An antibody Fv against a DUF3077 domain-containing protein from Pseudomonas reidholzensis

Target sequence: MKKIVPDPPQRNPFYASIHPDLFPPDALAHACELLRGVSSTLEAHCRVHTGEPGTPIVANAAHCTDTALALIEHVFDCCNGEGVVR

Starting Fv: VH: QVQLVQSGAEVKKPGSSVKVSCEASGVIFSNSVFSWVRQAPGQGLEWMGGIFVLLDATNYAQKFQGRVTITADGLTSTVYMELSRLRSEDTAVYFCARIKFGTKEYTKVAGIWGQGTMVTVSA VL: DIQMTQSPSSLSASVGDRVTITCRASQSVGLRLNWYQQKPGKAPSLLIFSASNLQSGVPSRFSGSGSGTDFTLTISSLQPEDFATYYCQQNYLSRWTFGQGTKVEIK

In silico complex, binder last:
Amino acid sequence: MKKIVPDPPQRNPFYASIHPDLFPPDALAHACELLRGVSSTLEAHCRVHTGEPGTPIVANAAHCTDTALALIEHVFDCCNGEGVVR
Amino acid sequence: QVQLVQSGAEVKKPGSSVKVSCEASGVIFSNSVFSWVRQAPGQGLEWMGGIFVLLDATNYAQKFQGRVTITADGLTSTVYMELSRLRSEDTAVYFCARIKFGTKEYTKVAGIWGQGTMVTVSA
Amino acid sequence: DIQMTQSPSSLSASVGDRVTITCRASQSVGLRLNWYQQKPGKAPSLLIFSASNLQSGVPSRFSGSGSGTDFTLTISSLQPEDFATYYCQQNYLSRWTFGQGTKVEIK
């Protein structure tokens, strides 16, 4: 008999329910609202804690959040039939 | 430059179906989102449904669920709305609209409209 | 679905008057409310998006305000071309709903 390896612990089981009829562009719009909120919070934190240890880690998370937001906003630009304008 | 041109007026009998076309120009059709809105004579605007062309994903107003079908043809850049089991109360002008997305407000607007298609349902 | 109720259903006004139209949602829509203008025999045209933002080309006499459930469209000084029907529209849920409309007529 082969040895049994226990499974790793499950993540927190609390999930938000996403309605099956949610129209995909509306789902993306909601995600943008959430990401903008996170970005604003991280930016505020970095401003208050400039030069402190650990601020570069939070700044990196802010960059990741901003990049994700920019990617979704690019999808909306495509839906509008315009190229990226910056 | 952006234009939505709809098919001509139609007269239909109760119990039949109608299929209205909306040809889009000046847009990247495959990435576009369209809606259909109708207006009975002397009445207000009534949203029927919409389509995200890229994913062929549709959503419909509850009132029209089961009677309305929205489709898209990428070869002709044309969106269709078909309404079945017509009744006299379906007599209306049917509009298509192209949806624009505002990134800062994360909202959608019907910024460009077709000219409307009158559908008359009479015995 | 979210019901949108406009008030009044119609009004009569003179050129130069200040006109106020209200729109109430049956539940919060945040800022996701648009206003459209429609003239007889024409397709609707966008006036205001996200409660208070003027669409490009819309005169500054138009303004929108409100959030959540209560919204207002104001025309500060009515012009001859403003006699039309006005609709609010929520886009908070995937299934849109329009208000029943407010007809602005010449007195």
């Amino acid at each position: 008999m082969k040895k049994i390896v226990p499974d790793p612990p499950q993540r927190n089981p609390f999930y938000a329910s996403i309605h099956p009829d949610l129209f995909p562009p509306d789902a993306l719009a909601h995600a943008c609202e959430l990401l903008r909120g996170v970005s604003s919070t991280l930016e505020a934190h970095c401003r208050v804690h400039t030069g402190e240890p650990g601020t570069p880690i939070v700044a990196n998370a802010a960059h990741c959040t901003d990049t994700a937001l920019a990617l979704i906003e690019h999808v909306f630009d495509c839906c509008n039939g315009e190229g990226v304008v910056r | 430059q952006v234009q939505l041109v709809q098919s001509g007026a139609e007269v239909k009998k109760p119990g039949s179906s109608v299929k209205v076309s909306c040809e889009a120009s000046g847009v990247i059709f495959s990435n576009s989102v369209f809606s259909w809105v109708r207006q009975a004579p002397g009445q207000g605007l009534e949203w029927m449904g919409g389509i995200f062309v890229l994913l062929d994903a549709t959503n419909y107003a509850q009132k029209f669920q089961g009677r309305v079908t929205i489709t898209a043809d990428g070869l002709t850049s044309t969106v269709y709305m078909e309404l079945s089991r017509l009744r006299s109360e379906d007599t209306a002008v049917y509009f298509c609209a192209r949806i624009k997305f505002g990134t800062k407000e994360y909202t959608k607007v019907a910024g460009i409209w077709g000219q409307g298609t009158m559908v008359t349902v009479s015995a | 679905d979210i019901q949108m109720t406009q008030s009044p259903s119609s009004l009569s006004a003179s050129v130069g008057d200040r006109v106020t139209i209200t729109c109430r949602a049956s539940q919060s829509v945040g800022l996701r409310l648009n206003w459209y203008q429609q003239k007889p025999g024409k397709a609707p045209s966008l006036l205001i998006f996200s409660a208070s933002n003027l669409q490009s080309g819309v005169p500054s006499r138009f303004s929108g305000s409100g959030s959540g459930t209560d919204f207002t469209l104001t025309i500060s000084s009515l012009q001859p071309e403003d006699f039309a029907t006005y609709y609010c529209q929520q886009n908070y849920l995937s299934r849109w709903t329009f208000g029943q409309g407010t007809k602005v007529e010449i007195k």

The site combines helical surface, including target P24, P25, A29, C32 and F76 to N80, with loop residues such as F23 and E82. Numbering is sequential along each chain, and antibody residues are marked heavy-chain or light-chain. All structures and binding changes here are computed predictions, not measurements. Each design is built on and compared with the best so far, the reference.

The first design combines heavy-chain I51Y and F52A with light-chain R32N. The isoleucine grazes target F23, the phenylalanine rests on F23, P25 and C79, and the arginine pairs with E33. This variant shows poorer predicted binding and is dropped. No reliable pose emerges, so blaming the lost ring is only a guess.

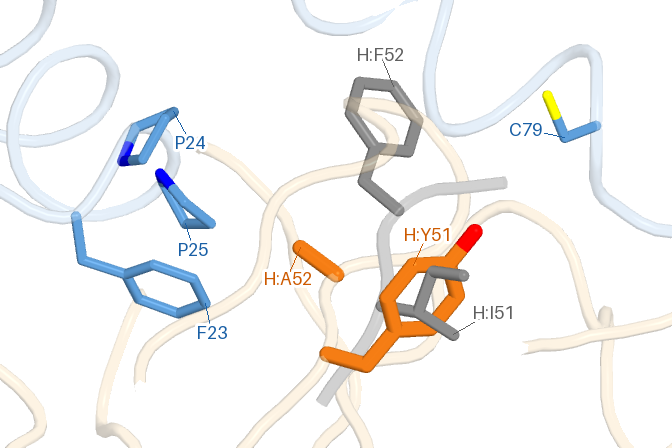
Heavy-chain F52A and I51Y (old side chains gray, new orange) with target F23, P24, P25 and C79 (blue). The close-ups each come from a single predicted structure, whose polar contacts are dashed; some don't hold up in repeat predictions, and the text doesn't count them.

Heavy-chain T103K and K108P replace a threonine that brushes target R36, E73, F76 and D77, and a lysine salt-bridged to target D26. So edited, the binder is expected to bind more strongly, and it becomes the reference. The new lysine finds no steady partner and the proline only skims target D26. Contacts do not explain the gain, though proline may stiffen CDR-H3 usefully.

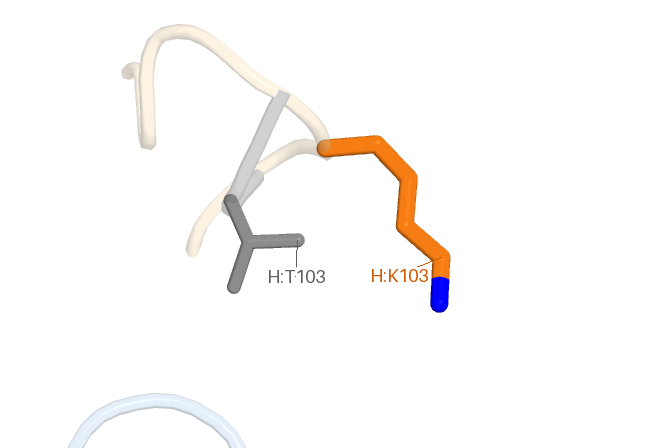
Heavy-chain T103K, with the old binder overlaid on the new pose.

Heavy-chain K100S and Y106L come with light-chain L93R. The lysine lies against target N80, the tyrosine covers A29, C32, E73 and F76, and the leucine grazes D26. With these applied, predicted binding is reduced, and the reference stays. Serine scarcely reaches target N80 and the new leucine misses E73, suggesting that both are too short.

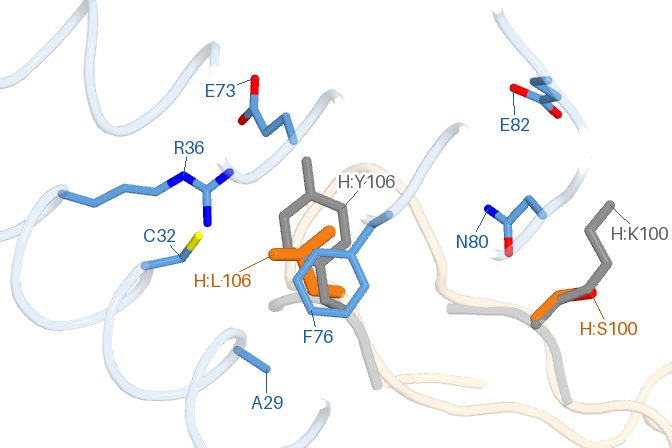
Heavy-chain Y106L and K100S with target A29, C32, E73, F76 and N80.

Heavy-chain L55Y and T58I alter a leucine resting on target P24 and a threonine at the edge of F23. Carrying them, the binder is predicted to bind worse than the reference. Neither new side chain keeps a steady contact; the tyrosine may fit poorly where leucine sat.

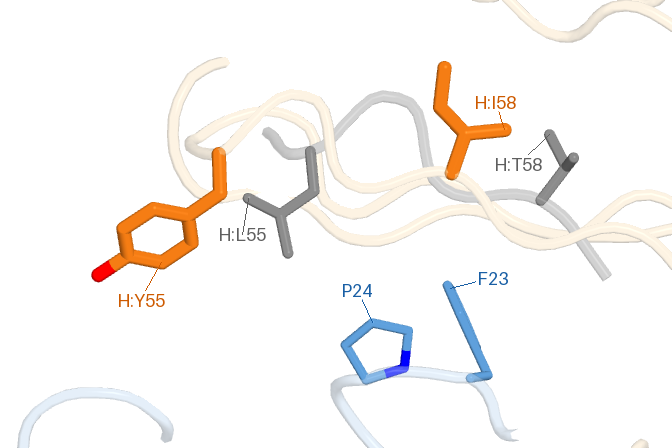
Heavy-chain L55Y and T58I with target F23 and P24.

Heavy-chain Y106F removes the hydroxyl from the ring beside target E73, while light-chain R32P and L93F replace the partner of target E33 and the leucine near target D26. In this binder, the edits leave modelled binding about the same and are not kept. The ring retains its four neighbors and the salt bridge disappears, so that bridge seems dispensable here.

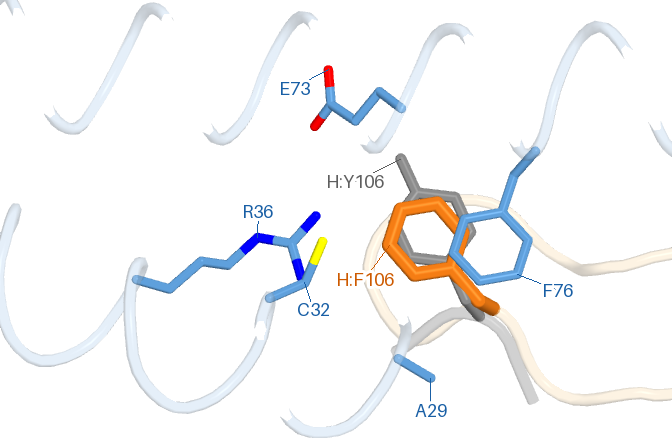
Heavy-chain Y106F with target A29, C32, E73 and F76.

Heavy-chain R98K and Y106S change that same tyrosine and an arginine hydrogen-bonded to the backbone of target C79 and N80. The thing to know about this pair is that it weakens the predicted interaction. Lysine bonds only to target C79, and serine gains a bond to R36 but gives up A29 and E73. Either loss could be responsible.

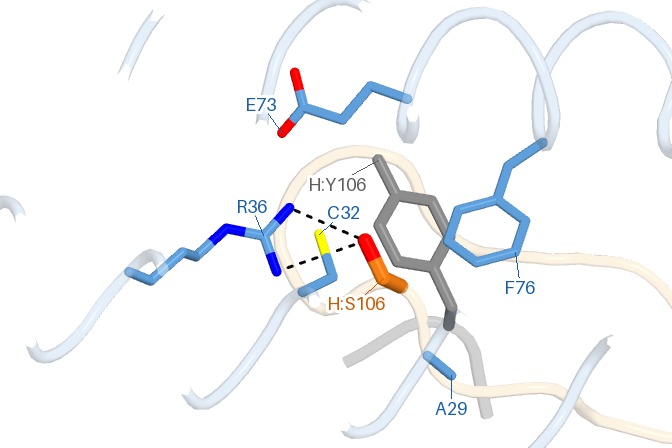
Heavy-chain Y106S with target A29, C32, R36, E73 and F76.

Heavy-chain F52N and T58S join light-chain L93D. The phenylalanine spans target F23, P24, P25 and C79, while the other two lightly touch F23 and D26, respectively. The variant shows far poorer computed binding, with no dependable pose. A polar amide probably suits this nonpolar patch badly, and aspartate may repel target D26.

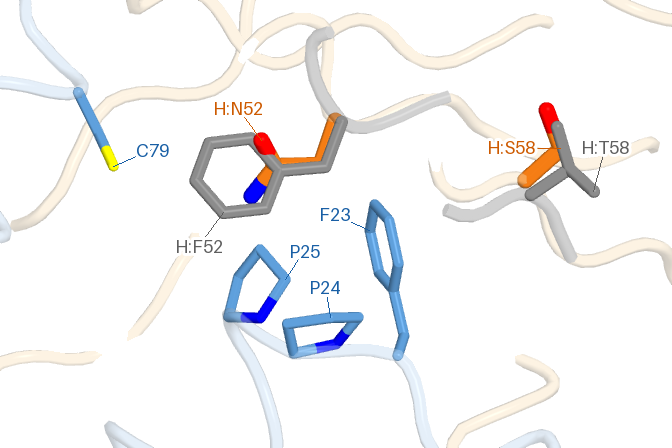
Heavy-chain F52N and T58S with target F23, P24, P25 and C79.

Heavy-chain I51V and N59Y edit one residue skimming target F23 and another pressed against it; light-chain Q27S edits one with no steady contact. If so edited, the binder should bind less strongly, by prediction. The tyrosine meets target P24 in a shifted pose, and heavy-chain F52 loses target F23 and P24. The added bulk may displace the binder.

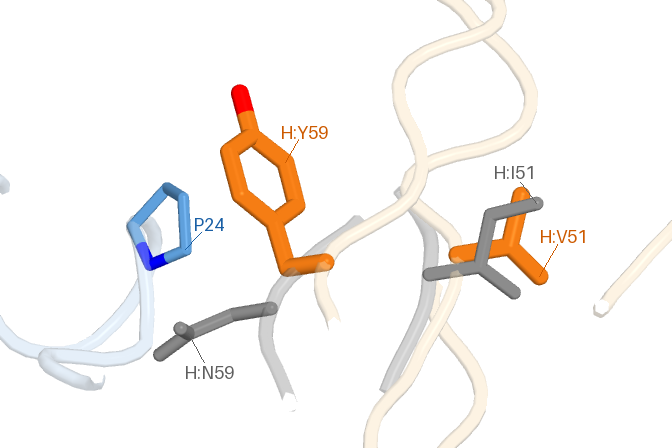
Heavy-chain N59Y and I51V with target P24, the old binder overlaid on the new pose.

Heavy-chain R98Q and Y106M with light-chain R32N replace the arginine holding target C79 and N80, the ring over C32 and F76, and the partner of E33. With all three applied, expected binding is greatly reduced. No trustworthy pose results, but disturbing two CDR-H3 anchors at once is a plausible cause.

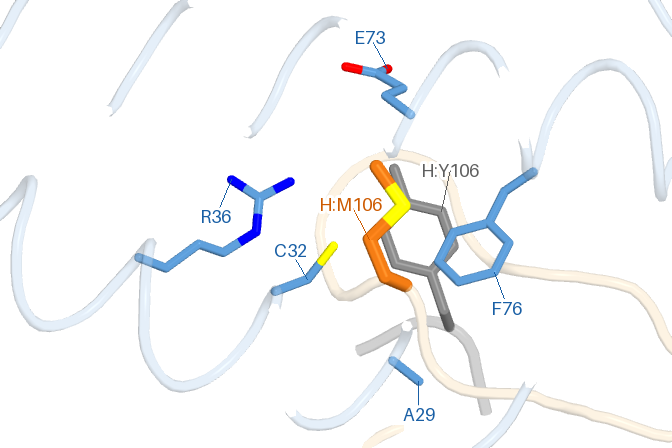
Heavy-chain Y106M with target A29, C32, E73 and F76.

Heavy-chain G50A and R98Y accompany light-chain L93I. The glycine just reaches target F23, the arginine bonds to C79 and N80, and the leucine brushes D26. Carrying these edits, the binder is predicted to bind much like the reference, which stays. Tyrosine keeps only the bond to target C79, but alanine settles against F23 and isoleucine against H30, perhaps compensating.

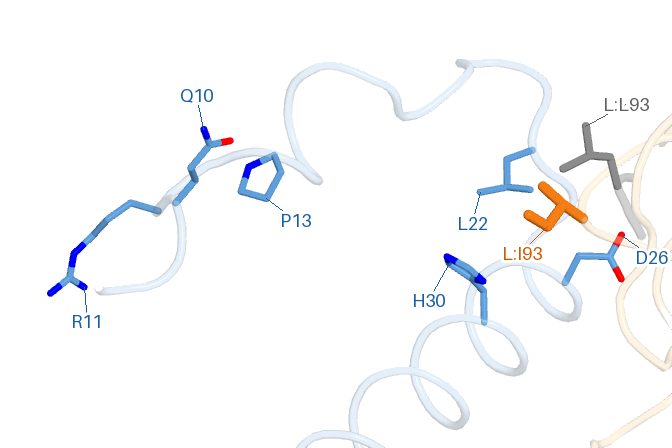
Light-chain L93I with target L22, D26 and H30.

Heavy-chain R98Y and Y106F now come together, at the residues holding target C79 and N80 and covering A29, C32, E73 and F76. In this binder, the pair reduces computed binding. Their contacts with target N80 and A29 are lost. Each edit appeared earlier in a neutral design, so small costs may add up, or companion edits may have masked them.

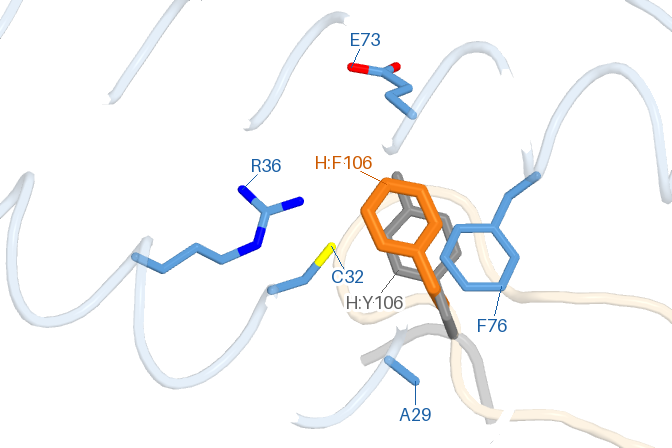
Heavy-chain Y106F with target A29, C32, E73 and F76.

Heavy-chain A57R and T58A come with light-chain L93Y. The alanine sits on target P24, while the threonine and leucine graze F23 and D26. The main point is that this set weakens the modelled interaction. Arginine still touches target P24, but heavy-chain F52 and light-chain S94 lose contacts with target F23, suggesting that the long side chain unsettles its neighborhood.

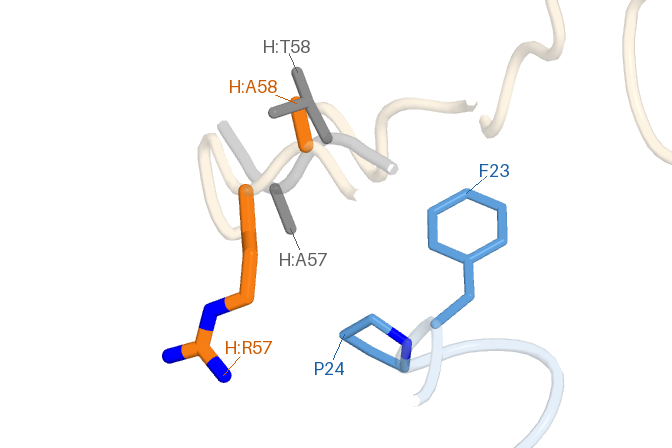
Heavy-chain A57R and T58A with target F23 and P24.

Heavy-chain N59F and R98T with light-chain Y92A change the partners of target F23, of C79 and N80, and of H30, respectively. The variant shows poorer predicted binding. In a shifted pose, the new ring covers target F23 to P25, heavy-chain F52 leaves target F23 and C79, and threonine holds nothing steadily. Crowding and lost hydrogen bonds probably both contribute.

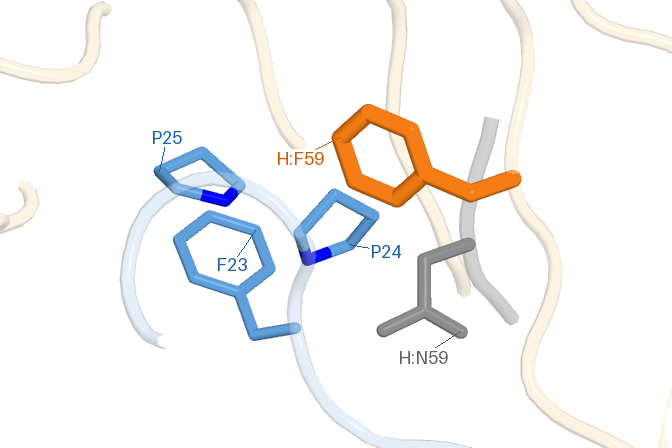
Heavy-chain N59F with target F23, P24 and P25, the old binder overlaid on the new pose.

Heavy-chain N59V and E105P join light-chain S94R. The asparagine lies on target F23, the glutamate skims A29 and E33, and the serine hydrogen-bonds to D26 and the F23 backbone. Edited this way, the binder is expected to bind more strongly, and it becomes the reference. Valine touches target D21 and F23, and heavy-chain K103 and K104 now reach target E73 and R36, although the serine's bonds are gone. Compact nonpolar packing may help, as may removing an acid near target E33, but no edit is isolated.

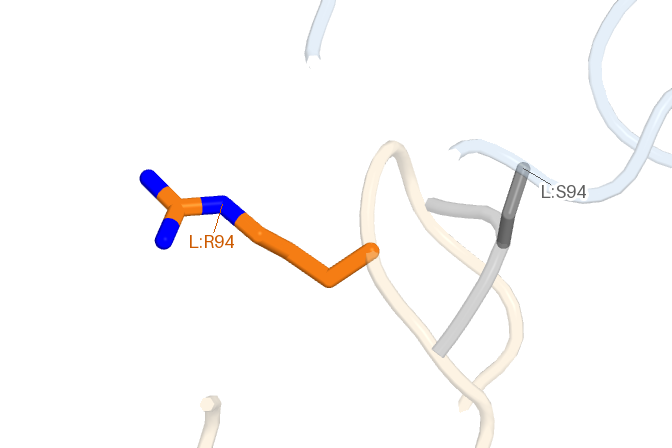
Light-chain S94R, with the old binder overlaid on the new pose.

Heavy-chain G26D, K100R and G102M replace two glycines without steady contacts and the lysine against target N80. With these applied, predicted binding is enhanced, and all three are carried forward. Arginine keeps the contact and adds a salt bridge to target E82, while the other two remain unengaged. The bridge is a likely contributor, though replacing glycines could also steady the loops.

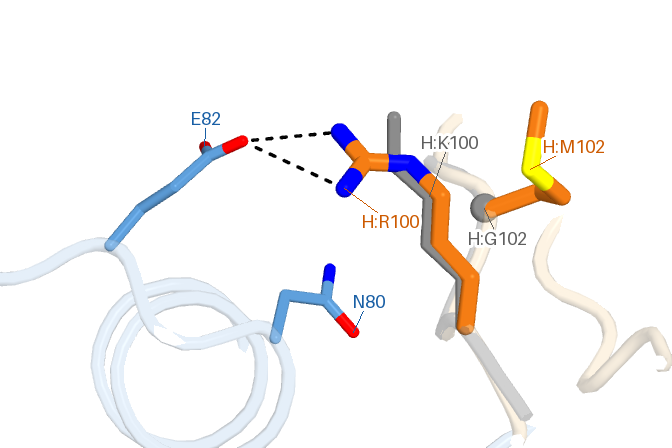
Heavy-chain K100R and G102M with target N80 and E82.

Heavy-chain R100K and Y106F come with light-chain R32P. In the present reference, the first residue pairs with target E82, the second hydrogen-bonds to E73, and the third bonds to H30. Carrying the edits, the binder is predicted to bind worse than the reference. All three interactions vanish, and any of these losses could account for the decline.

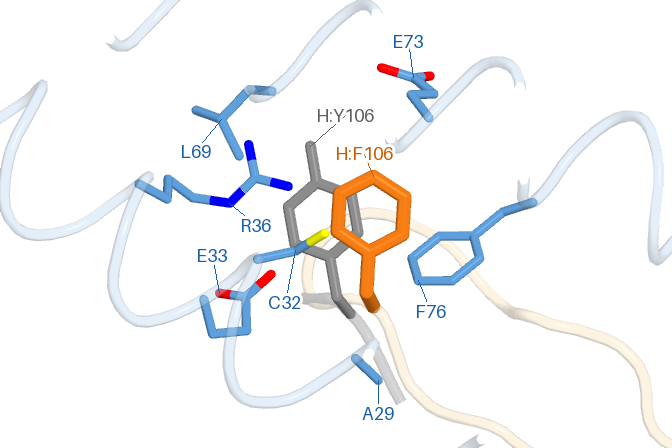
Heavy-chain Y106F with target A29, C32, E33, R36, L69, E73 and F76.

The best design carries heavy-chain G26D, N59V, K100R, G102M, T103K, E105P and K108P with light-chain S94R. It is predicted to bind far better than the start, with moderate confidence in its modelled interface.

Final Fv: VH: QVQLVQSGAEVKKPGSSVKVSCEASDVIFSNSVFSWVRQAPGQGLEWMGGIFVLLDATVYAQKFQGRVTITADGLTSTVYMELSRLRSEDTAVYFCARIRFMKKPYTPVAGIWGQGTMVTVSA VL: DIQMTQSPSSLSASVGDRVTITCRASQSVGLRLNWYQQKPGKAPSLLIFSASNLQSGVPSRFSGSGSGTDFTLTISSLQPEDFATYYCQQNYLRRWTFGQGTKVEIK

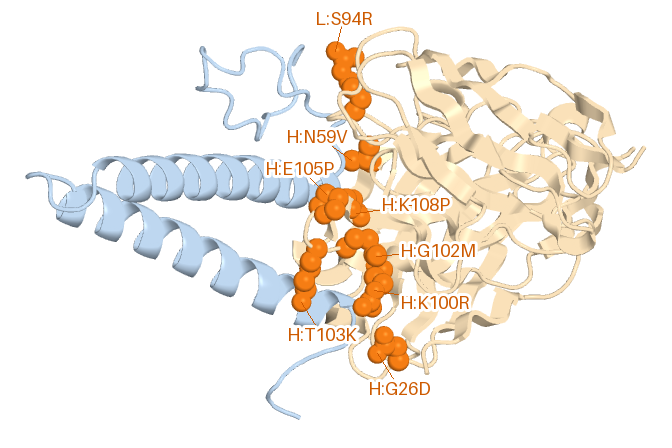
The final complex, target pale blue and binder pale orange, with side chains that differ from the start as orange spheres.

The predictions favor two aromatic anchors: heavy-chain F52 on target P25 and C79, and heavy-chain Y106 across target A29, C32 and F76, with a hydrogen bond to E73. Heavy-chain F101, never edited, also lies on target P25 and F76. Long basic side chains suit the polar edge, where heavy-chain R98 bonds to the backbone of target C79 and N80, and heavy-chain R100, K103 and K104 pair with target E82, D77 and E73. Beside target F23, compact valine is favored at heavy-chain 59. Since edits always came in groups, these preferences are inferences. The predictions argue against small or polar replacements for the two anchor rings, shorter side chains at heavy-chain 98 and 100, and bulky ones at heavy-chain 55, 57 and 59.